# Mutating a minibinder against an ASCH domain protein

The target was an ASCH domain-containing protein from Rhodobacterales, possibly a single domain of it.

Target sequence: MAEIEDLQETYPGAGTFQFGDSAETSAALIDLVRNSNKRATCAPLRDFKDDPDSMPVVGRIDIVADWDGHPTFVVKTVRVDEVRFCDVTENMAKADGFKDLLAWRKSTKASISRGGNHDPAMPMLFEFFSLVEDLDGRQIEEKS

Starting binder, 63 residues: MSLAERVLAEVRRLVERGRYAAAYYRLKSFLEEEVRDPAEAARLKEALREIKKPFLRGPEGRQ

The two are predicted to dock like this:
């Protein structure tokens, strides 16, 4: 099984991050990548203020880890938007893997509220990514 | 050896081998799931901050 550092040899300069803030929330968000075509991720802009090297950059490769630290996906940032929480659209919510905007609002407000105050006007960074590699269950079909 | 001591030994071995992300996630998971004593938690949080993180991207809670 691949380790994060082994993948960083394949993808020099790749960073790593986890979805969510617990084993349960992380697993649910990983499931959205696999089963609901999640191709975006978001967080409040304020969460980056003490770690500017974590600011998303178009073209950057990152390794998504599960809550135990095992790599799950390799992703490439393809677009970054700053948007207020209240201005997130249905299309953005679906790109984030949620059924609809209401589901995204409920889940994301809950996550934000666990870490601080929620404000509908708060700036969010919304990252869109392409899936470079899925490290679990992926099939490579042979051409005949 | 206590569970905390075994986990710290594992974390140190990972750091020595340059496996900084694995070390970070292992210690973070242990701290969040197993540690109850506030003094021990504070010490382990300091240890967690000292792990070299050149490629670790925050923040927590990404949706």
């Amino acid at each position: 099984m691949a380790e994060i550092e082994d993948l960083q040899e394949t993808y020099p300069g790749a960073g790593t991050f986890q979805f969510g803030d617990s084993a349960e929330t992380s697993a649910a968000l990983i499931d959205l990548v696999r089963n609901s075509n999640k191709r975006a991720t978001c967080a409040p802009l304020r969460d980056f203020k003490d770690d500017p090297d974590s600011m998303p950059v178009v073209g950057r490769i990152d390794i998504v880890a599960d809550w135990d630290g095992h790599p799950t996906f390799v992703v490439k940032t393809v677009r970054v938007d700053e948007v207020r929480f209240c201005d997130v659209t249905e299309n953005m919510a679906k790109a984030d893997g949620f059924k609809d905007l209401l589901a995204w609002r409920k889940s994301t407000k809950a996550s934000i509220s666990r870490g601080g105050n929620h404000d509908p006007a708060m700036p969010m960074l919304f990252e869109f990514f392409s899936l470079v590699e899925d490290l679990d269950g992926r099939q490579i079909e042979e051409k005949s | 050896m206590s569970l905390a001591e075994r986990v710290l030994a594992e974390v140190r071995r990972l750091v020595e081998r340059g496996r900084y992300a694995a070390a970070y996630y292992r210690l973070k998971s242990f701290l969040e799931e197993e540690v109850r004593d506030p003094a021990e938690a504070a010490r382990l949080k300091e240890a967690l901050r000292e792990i070299k993180k050149p490629f670790l991207r925050g923040p927590e809670g990404r949706q």

The site ran from the target's N-terminal Ile4 and Glu5, across a strand carrying Thr16 and Gln18, to Cys42, Ser111 and Glu127. The binder's second helix faced the N-terminal end and the strand, while its C-terminal tail stretched over the remainder.

All structures and changes in binding were computed, not measured. Each design was made from and compared with the best so far, called the reference.

## 1. Ala21Val+Gly58Lys+Arg62Asp

The binder was modified through Ala21Val+Gly58Lys+Arg62Asp, and its predicted affinity fell sharply. Binder Ala21 had rested against target Ile4, the backbone of binder Gly58 had hydrogen-bonded to target Ser54, and binder Arg62 had formed a salt bridge with target Glu127. The variant could not be placed reliably. Aspartate would probably repel that glutamate, but any of the mutations could have contributed.

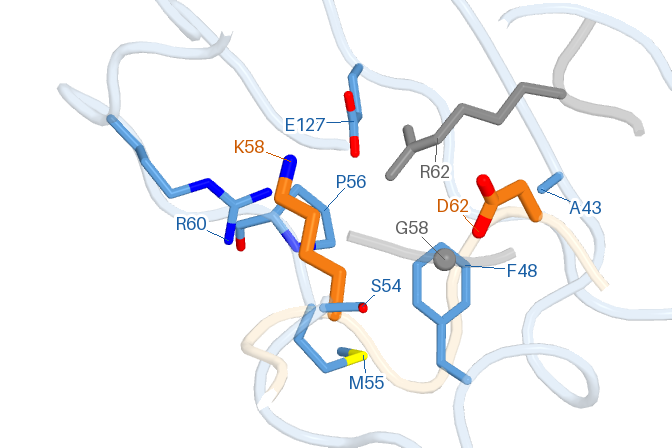
Arg62Asp and Gly58Lys laid onto the reference pose, with old side chains gray, new ones orange, and target residues, including Ser54 and Glu127, blue. Each close-up shows one of several predicted models, with close polar atoms joined by dashes; some don't hold up in repeat predictions, and the text doesn't count them.

## 2. Ala21Ile+Tyr25Ser+Glu60His

Between Ala21Ile+Tyr25Ser+Glu60His and the reference, the predicted advantage went to the reference. Binder Tyr25 had lain against target Ile4, Thr16, Gln18, Ala65 and Gly69, whereas binder Glu60 had only grazed the surface. No dependable binding mode emerged. Losing the aromatic ring was one plausible cost, and crowding at binder position 21 another.

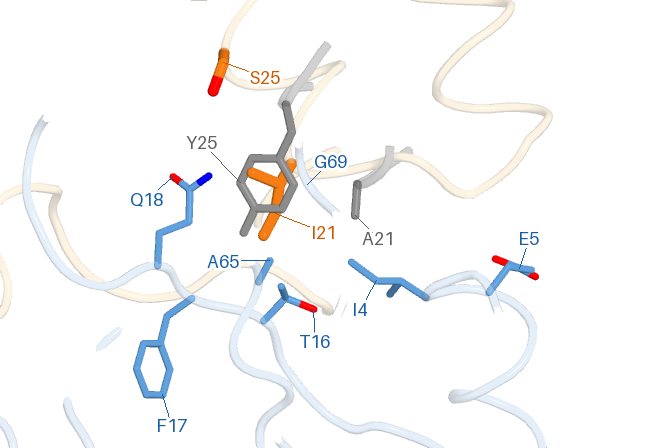
Ala21Ile and Tyr25Ser near target Ile4, Glu5, Thr16 and Gln18.

## 3. Pro59Arg

For Pro59Arg, the computed verdict was weakened binding. The binder's proline had nestled against target Ala43, Asp47 and Phe48, and without it the complex became uncertain. Its compact, rigid ring may have both fitted this patch and shaped the tail in a way flexible arginine could not.

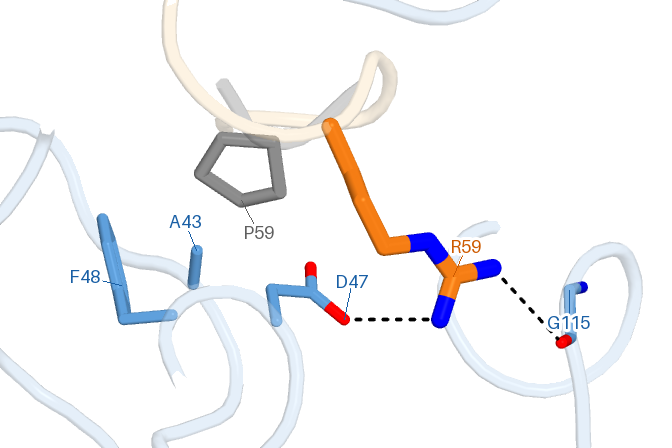
Pro59Arg beside target Ala43, Asp47 and Phe48.

## 4. Ala22Glu

According to the prediction, the Ala22Glu variant bound much like the reference. The binder's alanine had only brushed target Glu5, and the new glutamate sat near the like charges of target Glu3 and Glu5. Any repulsion was apparently mild or offset, perhaps by a new contact between binder Leu56 and target Thr16.

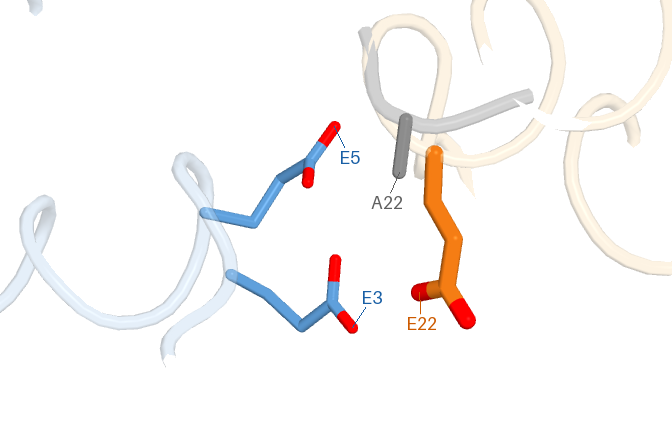
Ala22Glu near target Glu3 and Glu5.

## 5. Leu3Glu

With Leu3Glu in place, modelled binding stayed about level. Neither residue at this position in the binder's first helix held a lasting contact with the target. Binder Glu33 picked up interactions with target Trp67, without evident benefit.

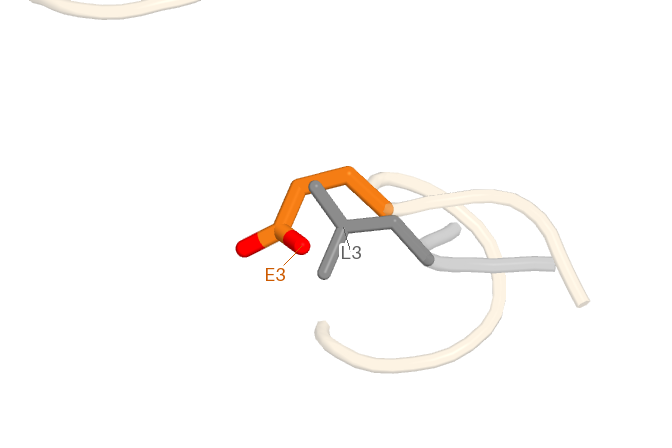
Leu3Glu, with no target residue close enough to draw.

## 6. Lys53Ala

The binder was altered by Lys53Ala, and its expected affinity held roughly steady. This third-helix position engaged the target neither before nor after. Binder Tyr25 traded its hydrogen bond from target Thr16 to Gln18, among other adjustments that seemed to cancel out.

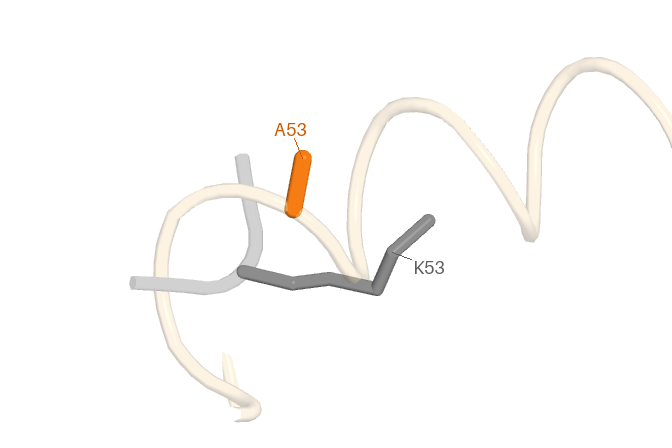
Lys53Ala, with the old binder laid onto the new pose and no target residue within drawing range.

## 7. Tyr20Ala

Tyr20Ala against the reference was roughly a tie in predicted binding. Binder residue 20 hydrogen-bonded to target Glu5 through its backbone, a bond alanine retained. The ring therefore seemed dispensable in this pose.

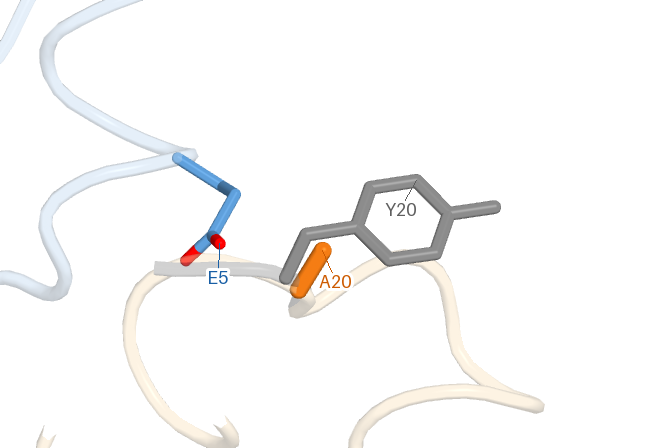
Tyr20Ala beside target Glu5.

## 8. Ala22Val

Ala22Val was predicted to weaken binding. The binder's alanine had made only a glancing contact with target Glu5, yet the variant had no trustworthy placement. Since glutamate was tolerated here, size alone was an unlikely cause. Valine branches close to the backbone, which may have strained the helix or crowded the target.

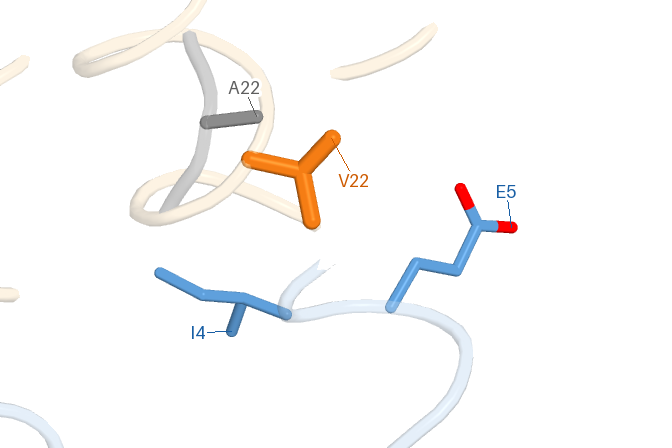
Ala22Val near target Ile4 and Glu5.

## 9. Arg19Asp+Tyr25Ile+Phe55Leu

In the prediction, the Arg19Asp+Tyr25Ile+Phe55Leu variant bound worse than the reference, still the starting design. Binder Arg19 had leaned on target Glu5, binder Tyr25 on the patch around target Thr16, and binder Phe55 on target Gly13. The new arrangement was unresolved. Adding an acid near a glutamate or removing the aromatic rings could each have hurt.

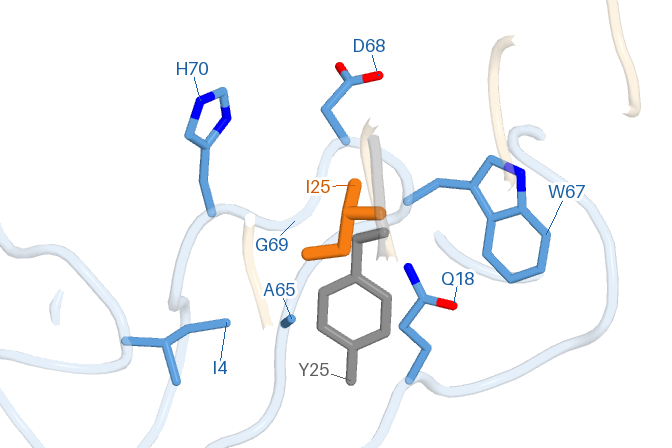
Tyr25Ile laid onto the reference pose, near target Ile4, Gln18, Ala65 and Gly69.

## 10. Tyr20Phe+Ala21Ser+Leu48Phe

With Tyr20Phe+Ala21Ser+Leu48Phe in place, predicted binding rose greatly, and this design became the reference. The pose shifted. Binder Ser21 hydrogen-bonded to the target backbone at Ile4, Glu5 and Leu7, and also to target Gln8. Serine's small hydroxyl can reach backbone groups in tight spaces, where alanine offers only a methyl.

Binder Phe20 now lay against target Thr16, its backbone bonding to target Gln8, while binder Phe48 merely skimmed target Asp68 and Gly69. Binder Tyr24 settled onto that same loop, and binder Tyr25 gave up several earlier contacts. The serine offered an attractive explanation, but no mutation here was tested alone.

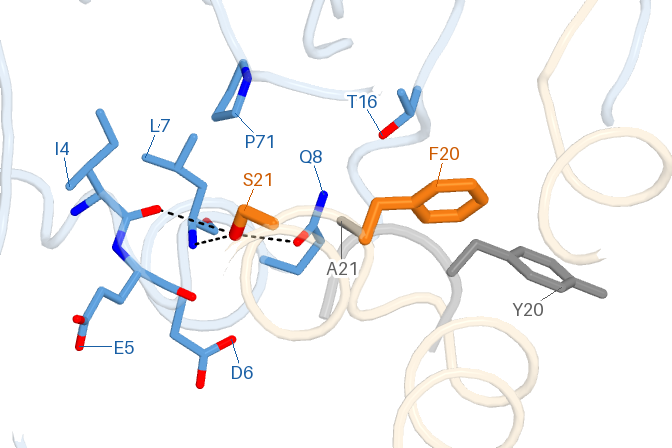
Ala21Ser and Tyr20Phe, with the old binder laid onto the new pose, near target Glu5, Leu7, Gln8 and Thr16.

## 11. Ser21Tyr

The binder was changed through Ser21Tyr, and its computed affinity fell. Tyrosine pressed against target Leu7, Gln8, Ile63 and Pro71 and hydrogen-bonded to target Thr16. However, the serine's hydrogen bonds disappeared, as did those from binder Phe20 to target Gln8 and binder Ala22 to target Glu5. The extra packing apparently could not replace this close polar fit.

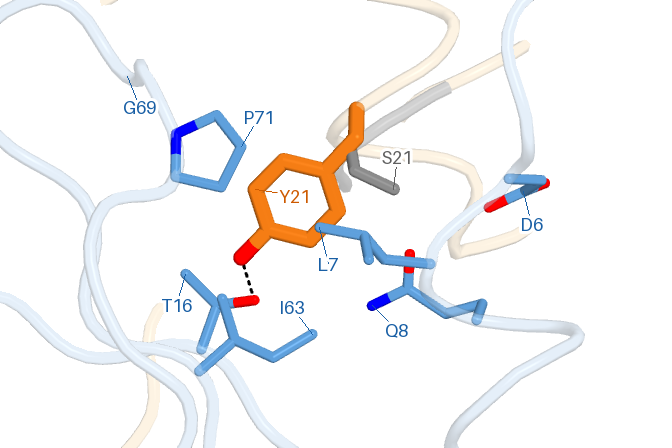
Ser21Tyr among target Leu7, Gln8, Thr16, Ile63 and Pro71.

## 12. Arg19Lys+Ser29Ala+Lys52His

Arg19Lys+Ser29Ala+Lys52His and the reference came out about even in modelled binding. Binder Lys19 preserved arginine's salt bridge with target Asp6, suggesting that either positive residue served. Binder position 29 stayed out of contact, and binder His52 met target Thr16 as binder Phe20 left it. The mutations were not kept.

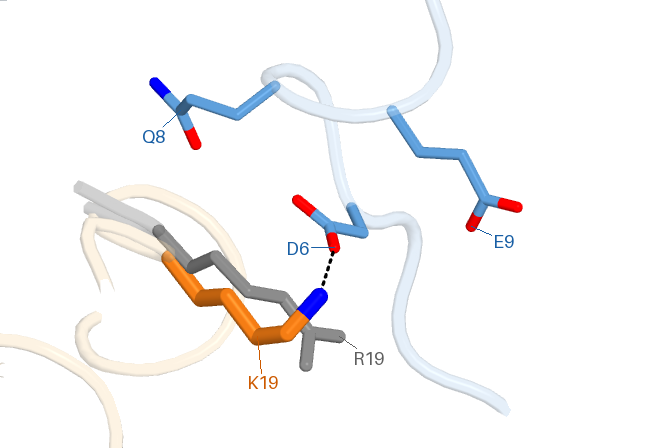
Arg19Lys near target Asp6, Gln8 and Glu9.

## 13. Lys52Arg

For Lys52Arg, the prediction was improved binding, making this the new reference. The lysine, in the binder's third helix, had scarcely reached the target. Arginine hydrogen-bonded to target Gln18 and to the backbone of target Trp67. Its longer reach and broad, donor-rich guanidinium group probably let it bridge strand and loop.

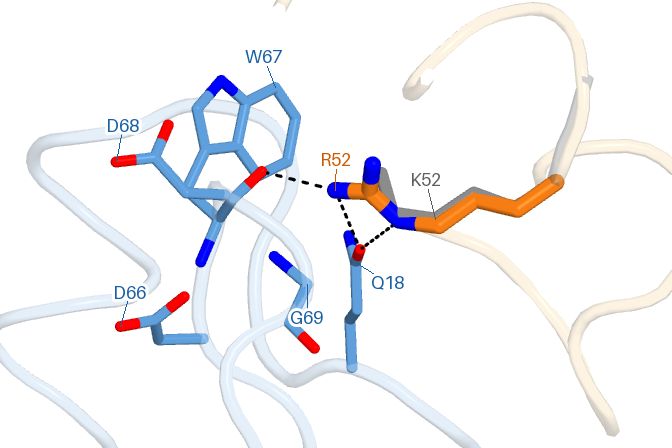
Lys52Arg near target Gln18, Trp67 and Asp68.

## 14. Arg52Trp

The Arg52Trp variant was predicted to bind less well than the reference. Tryptophan rested on target Gln18, Ala65 and Gly69 but made none of arginine's hydrogen bonds. This spot seemed to reward polar bridging more than aromatic bulk.

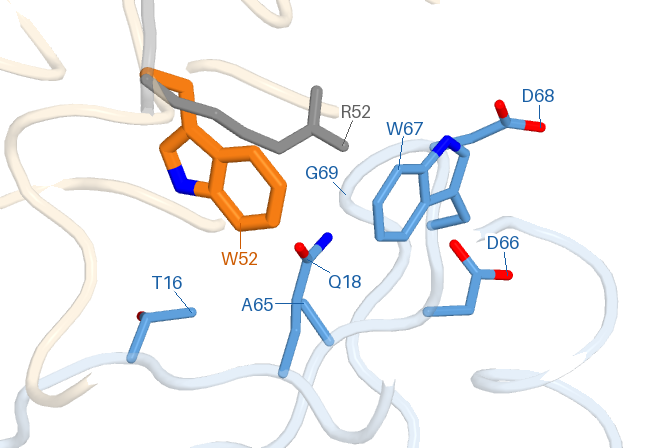
Arg52Trp beside target Gln18, Ala65 and Gly69.

## 15. Gly18Leu+Arg52Trp+Pro54Glu

With Gly18Leu+Arg52Trp+Pro54Glu in place, expected binding fell. Binder Leu18 reached target Gln8 and Gly13, while binder Glu54 found no stable partner. Binder Trp52 again replaced hydrogen bonds with packing, and binder Ser21 lost its bonds to target Leu7 and Gln8. The added mutations did not rescue tryptophan, and their individual effects remained unknown.

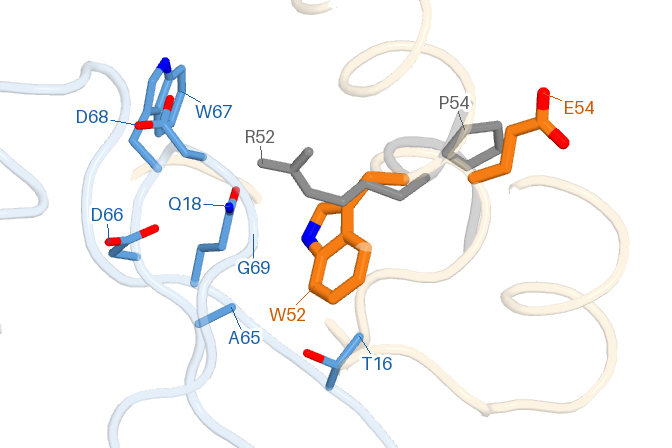
Arg52Trp and Pro54Glu, with target Thr16, Gln18, Ala65 and Gly69.

## 16. Arg62Lys

The binder was modified through Arg62Lys, and its predicted affinity hardly moved, so the reference stood. Lysine gave up arginine's packing against target Phe17, Gln18 and Phe19 but kept the backbone bond to target Gly20 and the salt bridge with target Glu127. Charge thus appeared to matter more than shape, consistent with the first design, which included aspartate here.

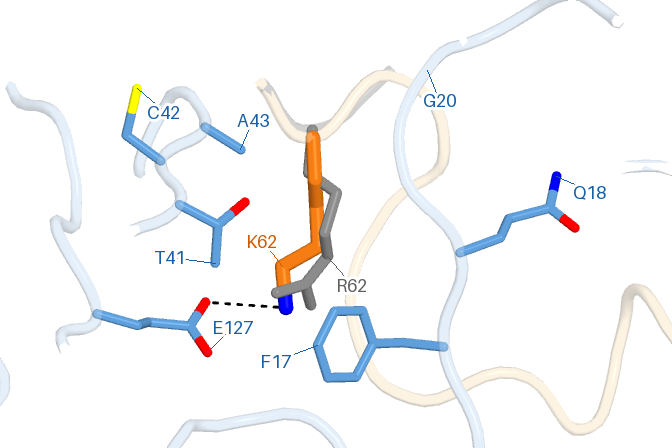
Arg62Lys near target Phe17, Gly20 and Glu127.

## The final design

The best overall was design 13, carrying Tyr20Phe+Ala21Ser+Leu48Phe+Lys52Arg. It was predicted to bind far better than the start, with a confidently modelled interface.

Final sequence: MSLAERVLAEVRRLVERGRFSAAYYRLKSFLEEEVRDPAEAARLKEAFREIRKPFLRGPEGRQ

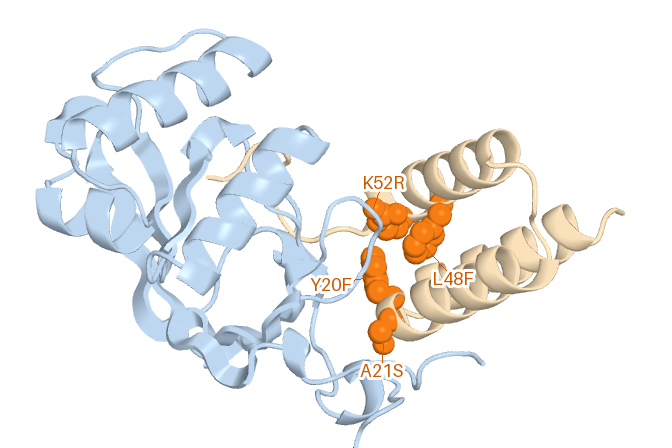
The whole final complex, with the target pale blue, the binder pale orange, and side chains differing from the start as orange spheres.

## What the predictions favored

In the binder's second helix, the predictions favored small, polar Ser21 facing target Leu7 and Gln8, in combination with binder Phe20 and Phe48. A positive residue at binder position 19 paired with target Asp6, and the ring of binder Tyr24 covered the target loop from Asp68 to Pro71. In the third helix, arginine was preferred at position 52, linking target Gln18 and Trp67, while binder Arg49 paired with target Asp68.

In the binder's tail, they favored proline at 59 and a positive side chain at 62. Binder Arg57 paired with target Asp62, and binder Gln63 hydrogen-bonded to target Cys42, Ser107 and Thr108, although neither position was varied.

Judged by single mutations, the binder residues to avoid were tyrosine at 21, valine at 22, tryptophan at 52 and arginine at 59. An acid at 62, branched hydrophobic residues at 21 and loss of the ring at 25 also looked unfavorable, but were tested only alongside other changes.